The antibody Fv in this run covered a patch of helix, loop and strand on a bacterial DUF2493 domain-containing protein, a surface mixing charged and hydrophobic side chains. The structures and binding changes described here all came from computation, and none from experiment.

Target: MPARVIVAGSRSFNDGAHLAWSLDRLLARLDQETIILSGGARGADTLGERYAVDRGLSLMREPADWDRYGRAAGMIRNQHMSFLASHLVAFWDGTSPGTRAMIEIARNDRLQVRVVPT

Starting Fv: VH: EVQLVESGPALVKPTQTLTLTCSFSGFSLHSGRGPMSWIRQPPGKALEWLALIDAGINKKYITYSSSLKTRLTISKDTSKSQVVLTMTNMDPVDTATYYCARTVKIVDDGTYFMNLWGRGTLVTVSS VL: QPVLTQPPSASGTPGQRVTISCSGSSSNIGRHSVSWYQQVPGTAPKLLIYGNDFRPSGVPDRFSGSKSATSASLAISGLQSEDEADYYCAASDLKDLEAAVFGGGTKLTVL

Structure prediction before any mutation:
């Protein structure tokens, strides 16, 4: 059973080295093949995708469908990612409301949640 | 840093079997678990994908170019961090640079792409 | 014969925007996302674009990709002399379970 790890955070997060350092340590503890889930947003989502590609990990993309759901698309996408996933790694400054919402969704769905302060 | 190095003979006679080895090195247990591909390119011509192996802890998936599949075998030796391609019944038209490549899977639509390529090795098939 | 169709050549002058097309079918580009590779003569290919429009680490943002139906396009803005290379599109193909089928390549000349 592969682990499905959401990588999320603010659209302004740009510390790829910190993200890679954190994910290398988390994944070293998993004795599973890993799939990185990306919501397709700028910032942490994009850096998580680049991490997956740089490490040769499988990637699952879940972009928001803005055409179909309008302003609700981000929340719907986050709920669907949480349904598919086993873990969340969130790069969070403590204030971003989008990242807070993702963390809350993941905890409600009983994912293993790691919050990395930024 | 992850590196890929192709090795094998530079010259092969027609009808012989070619064996190529891709050695990979660098950090990460996960780098050794993902898919690997072989691609070739005849001089001055287009890239041609040959084979993929995705062999991990609990899985083994192999696929070949449909036009060449009867001549190709791909395998992985995890203990040596190597992927091996054999190609039987070589012909002068098989003269090409052969590349191995680390490959990534996009699970949602079943797409593969090659994110890291070796330098390639030229194989000339000549009588 | 390459499965995907690209123009054999393209050209532009420094600073211009150039596009390279890639045409496929429902079993490849229509079903799977597209990747693009740059090959400077005498060197190995390098990944430029994956997932239709995503750039890996180290690729400048003047390279962009798009897909519509069974066709894809690579755009290079702010063309530079070092962009002179061969460019290949690729996609997986469900028809024969091929992990990649390539275009024939486009030779880009910077005038």
């Amino acid at each position: 059973m592969p682990a499905r790890v959401i990588v999320a955070g603010s659209r302004s997060f740009n510390d790829g080295a910190h993200l890679a350092w954190s994910l290398d340590r988390l994944l070293a503890r998993l004795d599973q093949e890993t799939i990185i889930l990306s919501g397709g947003a700028r910032g942490a989502d994009t850096l998580g995708e680049r991490y997956a590609v740089d490490r040769g990990l499988s990637l699952m993309r879940e972009p928001a469908d803005w055409d179909r759901y309008g302003r609700a698309a981000g929340m719907i996408r986050n709920q669907h990612m949480s349904f598919l996933a086993s873990h969340l790694v969130a790069f969070w400054d403590g204030t971003s409301p989008g990242t807070r919402a993702m963390i809350e969704i993941a905890r409600n769905d009983r994912l293993q949640v790691r919050v990395v302060p930024t | 840093e992850v590196q890929l190095v192709e090795s094998g003979p530079a010259l092969v006679k027609p009808t012989q079997t070619l064996t190529l080895t891709c050695s990979f090195s660098g950090f990460s247990l996960h780098s050794g678990r993902g898919p690997m591909s072989w691609i070739r390119q005849p001089p001055g011509k287009a890239l041609e994908w040959l084979a993929l192996i995705d062999a991990g802890i609990n899985k083994k998936y192999i696929t070949y170019s449909s036009s060449l599949k009867t001549r190709l075998t791909i395998s992985k030796d995890t203990s040596k961090s190597q992927v091996v391609l054999t190609m039987t019944n070589m012909d002068p038209v098989d003269t090409a640079t052969y590349y191995c490549a680390r490959t990534v899977k996009i699970v949602d639509d079943g797409t593969y792409f090659m994110n890291l390529w070796g330098r390639g090795t030229l194989v000339t098939v000549s009588s | 014969q390459p499965v995907l169709t690209q123009p054999p050549s393209a050209s532009g002058t420094p600073g211009q925007r150039v596009t390279i097309s890639c045409s496929g079918s429902s079993s490849n580009i229509g079903r799977h996302s597209v990747s693009w590779y740059q090959q400077v003569p005498g060197t190995a290919p390098k990944l430029l674009i994956y997932g239709n429009d995503f750039r890996p680490s180290g690729v400048p943002d003047r390279f962009s990709g798009s897909k519509s139906a069974t066709s894809a396009s690579l755009a290079i803005s702010g063309l530079q002399s070092e962009d002179e290379a061969d460019y290949y599109c690729a996609a997986s193909d469900l028809k024969d379970l091929e992990a990649a089928v390539f275009g024939g390549g486009t030779k880009l000349t910077v005038l």

Numbering runs sequentially along each chain, without an antibody scheme. Each step mutated the incumbent, the best design so far, and was compared with it.

Step 1, the light-chain framework mutation Y50K, gave a large predicted loss. Tyr50 had hydrogen-bonded to target Glu49 and rested against target Val53. Lysine might seem a natural partner for glutamate, but the variant could not be placed reliably on the target, so blaming the missing ring is only an inference.

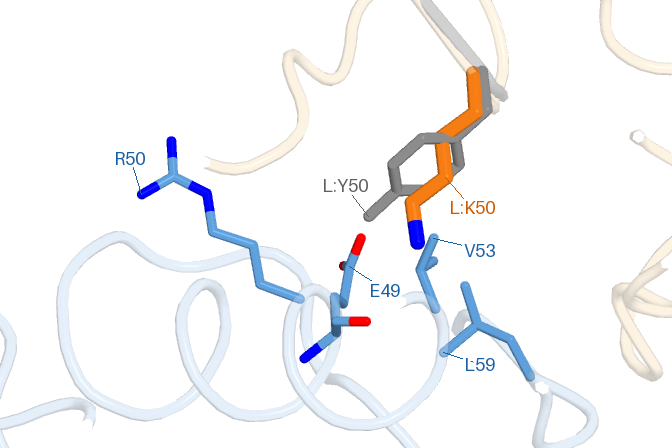
Light-chain Y50K laid onto the earlier design's pose near target Glu49 and Val53, with the old side chain gray, the new one orange and target residues blue. These views use one predicted model apiece and draw its polar contacts as dashes; the text follows the consensus of the predictions, so the two can differ.

Step 2 was light-chain F54M in CDR-L2, and predicted affinity was higher. Phe54 had lain against target Glu49, whereas methionine only grazed Glu49 and Thr46, and light-chain Tyr50 lost its hydrogen bond to Glu49. A flexible side chain may fit this polar spot more easily, though the contacts did not explain the gain. This became the incumbent.

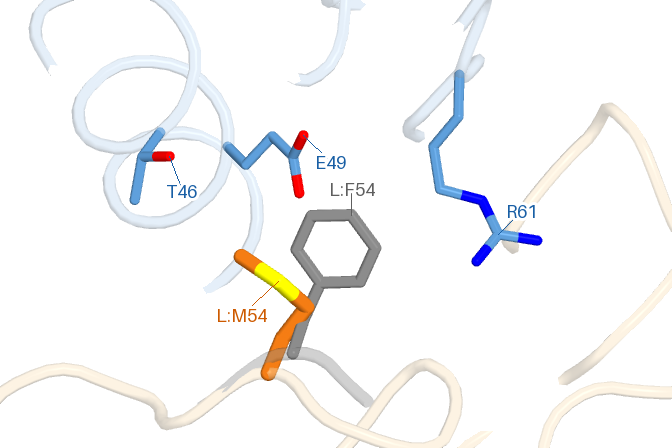
Light-chain F54M with target Thr46, Glu49 and Arg61.

Step 3 paired heavy-chain F113W with light-chain Y50S, and the predicted effect was strongly negative. Both original rings had touched target Val53. Tryptophan kept that contact in CDR-H3, but serine hardly reached it, and heavy-chain Asp108 lost its salt bridge to target Arg61. Either mutation could have been responsible.

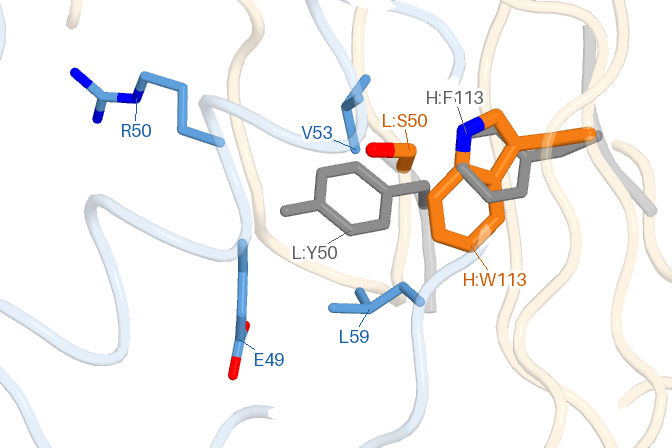
Light-chain Y50S and heavy-chain F113W with target Glu49, Arg50, Val53 and Leu59.

In step 4, heavy-chain I106H in CDR-H3 left predicted affinity much lower. Isoleucine had leaned on target Arg61. Histidine touched both Arg61 and Leu59, yet the Asp108 salt bridge disappeared again. The polar ring may have disturbed how the loop met the arginine.

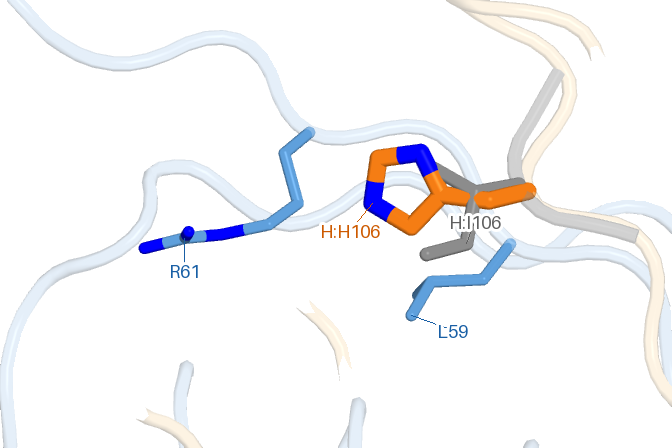
Heavy-chain I106H with target Leu59 and Arg61.

Heavy-chain H30E and light-chain G51Y, in step 5, produced a large predicted loss. In CDR-H1, glutamate preserved histidine's contact with target Leu57. In CDR-L2, tyrosine pressed against target Arg61, which glycine had only brushed, and that arginine's bridge to heavy-chain Asp108 broke. Crowding is plausible, although neither mutation was tested alone.

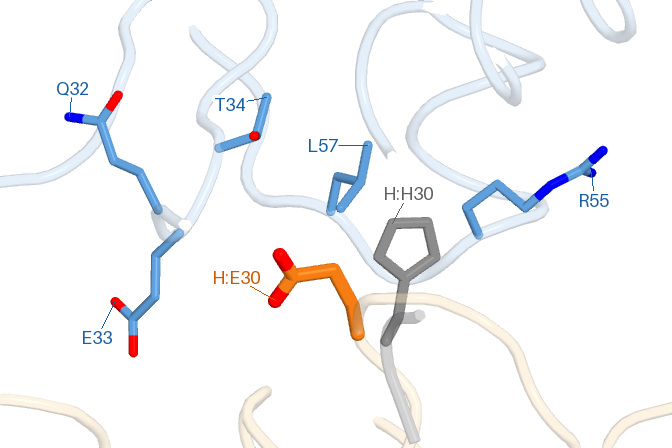
Heavy-chain H30E with target Gln32, Thr34, Arg55 and Leu57.

Step 6 combined heavy-chain R33S with light-chain S57N, and predicted affinity was essentially unchanged. Arg33 gave up a salt bridge to target Asp31, its replacement just skimming target Glu33. Asn57 traded serine's hydrogen bond to target Asp54 for contact with target Arg50. Heavy-chain His30 newly engaged target Leu27, perhaps compensating. The incumbent stayed.

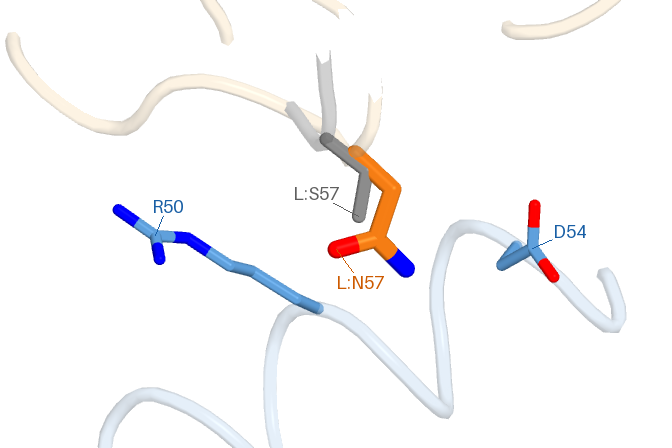
Light-chain S57N with target Arg50 and Asp54.

For step 7, heavy-chain L29I plus F113A, the predicted effect was sharply negative. Leu29 in CDR-H1 had sat against target Leu27 and Ala28, and Phe113 against target Val53. Neither replacement held a steady contact. Heavy-chain Val104 picked up Val53, but apparently could not make up for the lost hydrophobic packing.

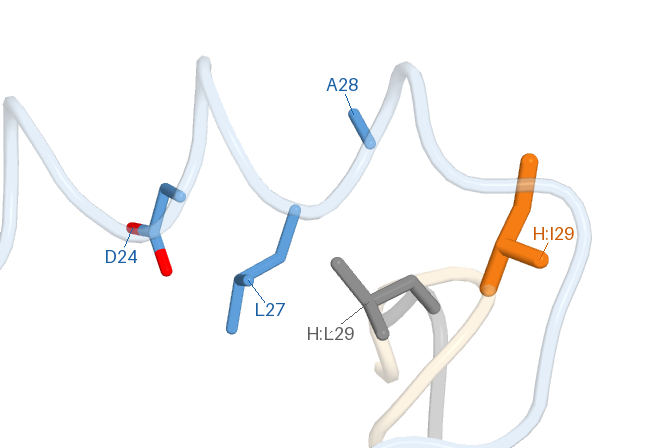
Heavy-chain L29I with target Asp24, Leu27 and Ala28.

Step 8, heavy-chain L29F alone, was predicted to be about neutral and was not kept. Phenylalanine left target Leu27 and Ala28 and made only glancing contact with Leu30 and Asp31. Leucine's particular packing therefore seemed dispensable, which shifts some suspicion for step 7 toward F113A.

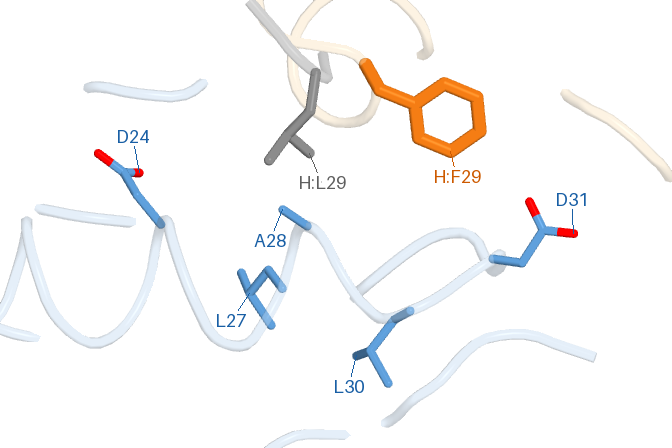
Heavy-chain L29F with target Leu27, Ala28, Leu30 and Asp31.

Step 9 brought heavy-chain L29K and G34S, both in CDR-H1, and a predicted gain. Lysine kept leucine's contact with target Ala28, hydrogen-bonded to the backbone of Ala28 and Leu30, and formed a salt bridge with Asp31. Ser34 touched target Gly56 and hydrogen-bonded to its backbone, where the binder's glycine had made no lasting contact. Heavy-chain His30 also settled against target Leu27 and Leu30, bonding to the Leu27 backbone.

Exposed backbone carbonyls suit hydrogen-bond donors such as lysine and serine, which probably helped, but the credit cannot be divided. Both mutations joined F54M in the new incumbent.

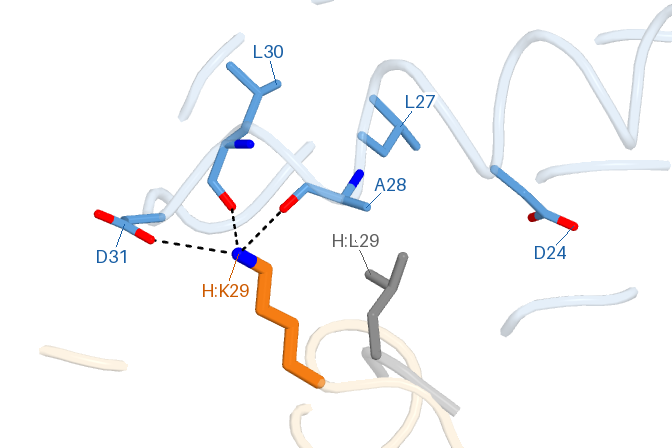
Heavy-chain L29K with target Leu27, Ala28, Leu30 and Asp31.

With heavy-chain D109R and light-chain G51R in step 10, predicted affinity fell far lower. Asp109 in CDR-H3 had formed a salt bridge with target Arg61, while its replacement found no stable partner. Light-chain Arg51 reached target Glu49 for a salt bridge, but also put positive charge against Arg61, which lost its contact with heavy-chain Ile106 and its bridge to Asp108. The pair probably made this pocket inhospitable to the target's arginine.

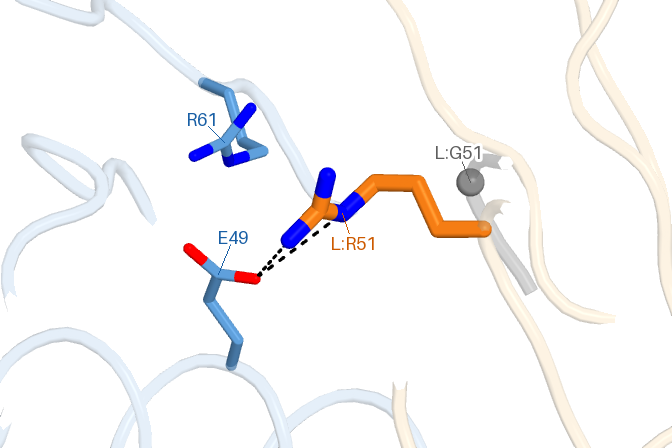
Light-chain G51R with target Glu49 and Arg61.

Step 11, heavy-chain H30T with K105V, had a strongly negative predicted effect. Threonine lost histidine's backbone hydrogen bond and snug fit at target Leu27, and heavy-chain Lys29 and Arg33 shed backbone bonds too. In CDR-H3, Val105 retained the main-chain pairing with target Leu59 and added contact with Ser58. That points toward a loosened CDR-H1, without clearing K105V.

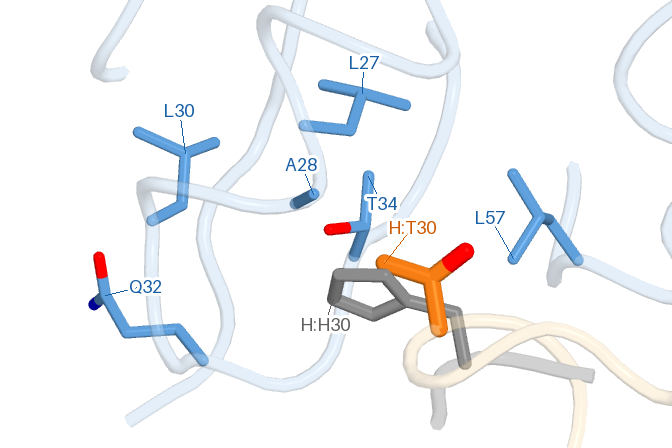
Heavy-chain H30T with target Leu27, Ala28, Leu30 and Leu57.

Heavy-chain R102Y in CDR-H3, step 12, came out as a large predicted loss. Arginine had hydrogen-bonded to the backbone of target Asp54 while lying against Arg55 and Gly56. Tyrosine kept the packing but bonded to the Arg55 and Gly56 backbone instead, and heavy-chain Ser31 lost its own bond to Arg55. A positive charge may suit the carbonyls at this helix end better than a hydroxyl does.

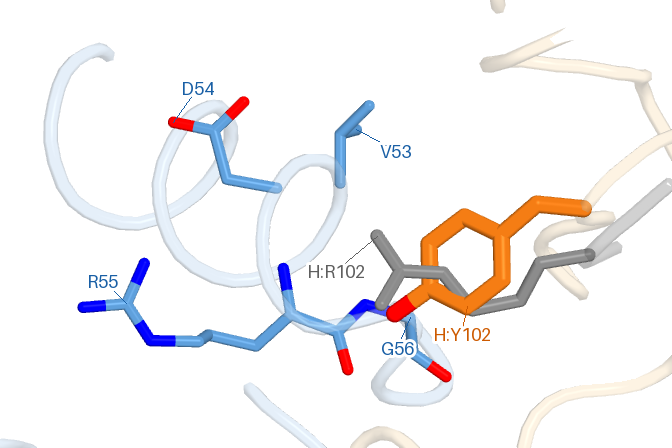
Heavy-chain R102Y with target Asp54, Arg55 and Gly56.

Step 13 was heavy-chain R33Y in CDR-H1, with no appreciable predicted change. By then Arg33 was hydrogen-bonding to the backbone of target Asp31 and Gln32. Tyrosine lay against target Glu33 instead, and heavy-chain His30 picked up the Gln32 backbone. As in step 6, the arginine looked replaceable, and the incumbent stood.

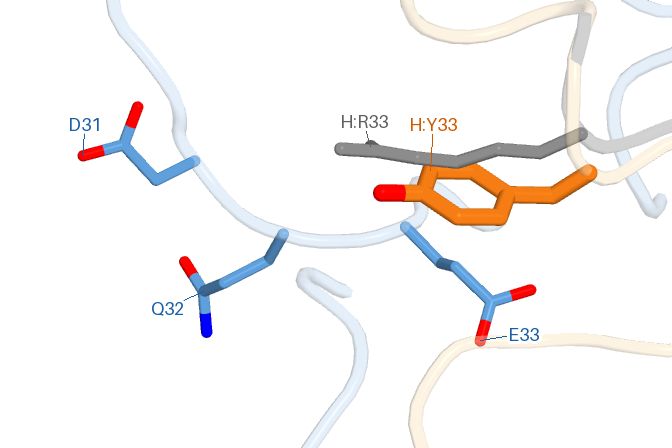
Heavy-chain R33Y with target Asp31, Gln32 and Glu33.

In step 14, heavy-chain I57D in CDR-H2 left predicted affinity about level. Isoleucine had touched target Gln32 and Glu33, with a main-chain hydrogen bond to the latter. Aspartate only skirted this acidic loop, suggesting that those contacts contributed little. It was not carried forward.

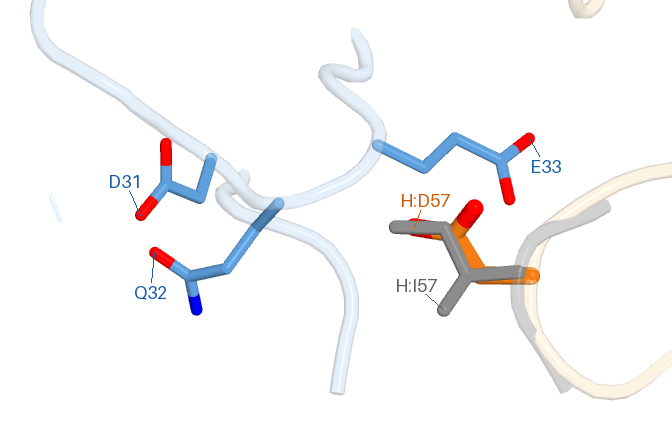
Heavy-chain I57D with target Asp31, Gln32 and Glu33.

Step 15 joined heavy-chain H30R to V104F, and predicted affinity was far lower. His30 had fitted against target Leu27 and Leu30, and Val104 in CDR-H3 against target Gly56. Either larger side chain might have overfilled its site, but no dependable binding arrangement emerged to test that idea.

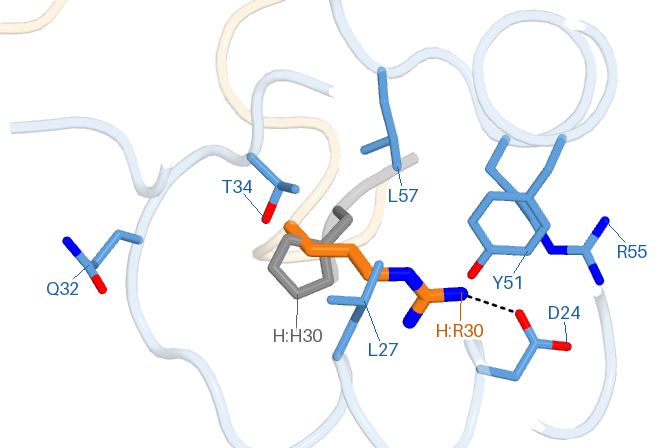
Heavy-chain H30R with target Leu27, Gln32, Thr34 and Leu57.

Step 16, heavy-chain K105E with light-chain Y50L, resulted in a large predicted loss. Glu105 kept the main-chain bond to target Leu59, and Leu50 still touched target Val53. Light-chain Asp53 even gained a salt bridge to target Arg61. However, heavy-chain Lys29 lost its links to target Asp31 and Leu30, and heavy-chain Ser31 its bond to target Arg55. The local contacts did not reveal which mutation caused this.

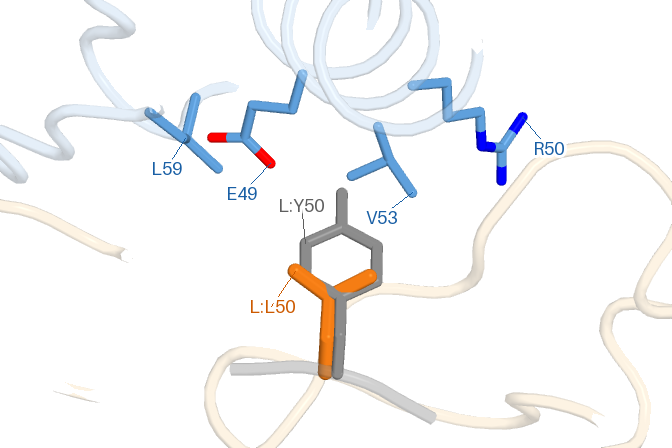
Light-chain Y50L with target Glu49, Arg50, Val53 and Leu59.

The best design overall was the step 9 incumbent, carrying heavy-chain L29K and G34S and light-chain F54M. It showed a large predicted gain over the start, with a confidently modelled interface.

Final Fv: VH: EVQLVESGPALVKPTQTLTLTCSFSGFSKHSGRSPMSWIRQPPGKALEWLALIDAGINKKYITYSSSLKTRLTISKDTSKSQVVLTMTNMDPVDTATYYCARTVKIVDDGTYFMNLWGRGTLVTVSS VL: QPVLTQPPSASGTPGQRVTISCSGSSSNIGRHSVSWYQQVPGTAPKLLIYGNDMRPSGVPDRFSGSKSATSASLAISGLQSEDEADYYCAASDLKDLEAAVFGGGTKLTVL

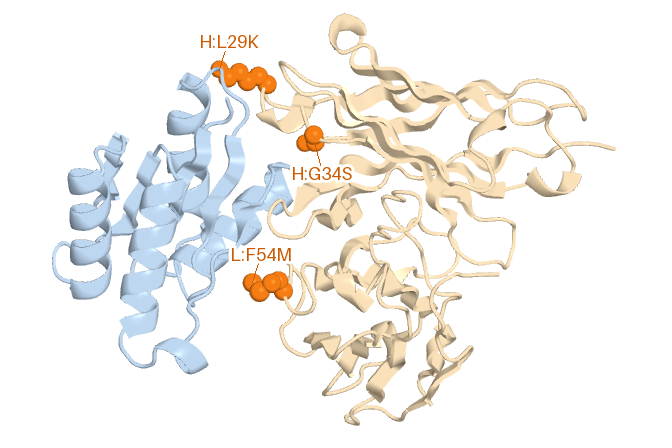
The final complex, with the target pale blue, the binder pale orange and side chains that differ from the start as orange spheres.

Overall, the predictions favored a CDR-H3 that paired its backbone with target Leu59 through heavy-chain Lys105 and Val107, and surrounded target Arg61 with aliphatic Ile106 and acidic Asp108 and Asp109. Every variant that broke the Asp108 bridge showed a large predicted loss, so added bulk or positive charge nearby, including at light-chain Gly51, looked best avoided.

Around target Val53, the predictions favored keeping the rings of heavy-chain Phe113 and light-chain Tyr50, with methionine over phenylalanine at light-chain position 54. Along the exposed backbone at target Leu27 to Leu30 and Asp54 to Gly56, they favored donors: heavy-chain Lys29, His30, Ser34 and Arg102. Of those, only Arg102 was probed by a lone mutation away from the favored residue. Heavy-chain positions 33 and 57 tolerated the substitutions tried, and new contacts were no guarantee of higher predicted affinity when established ones gave way.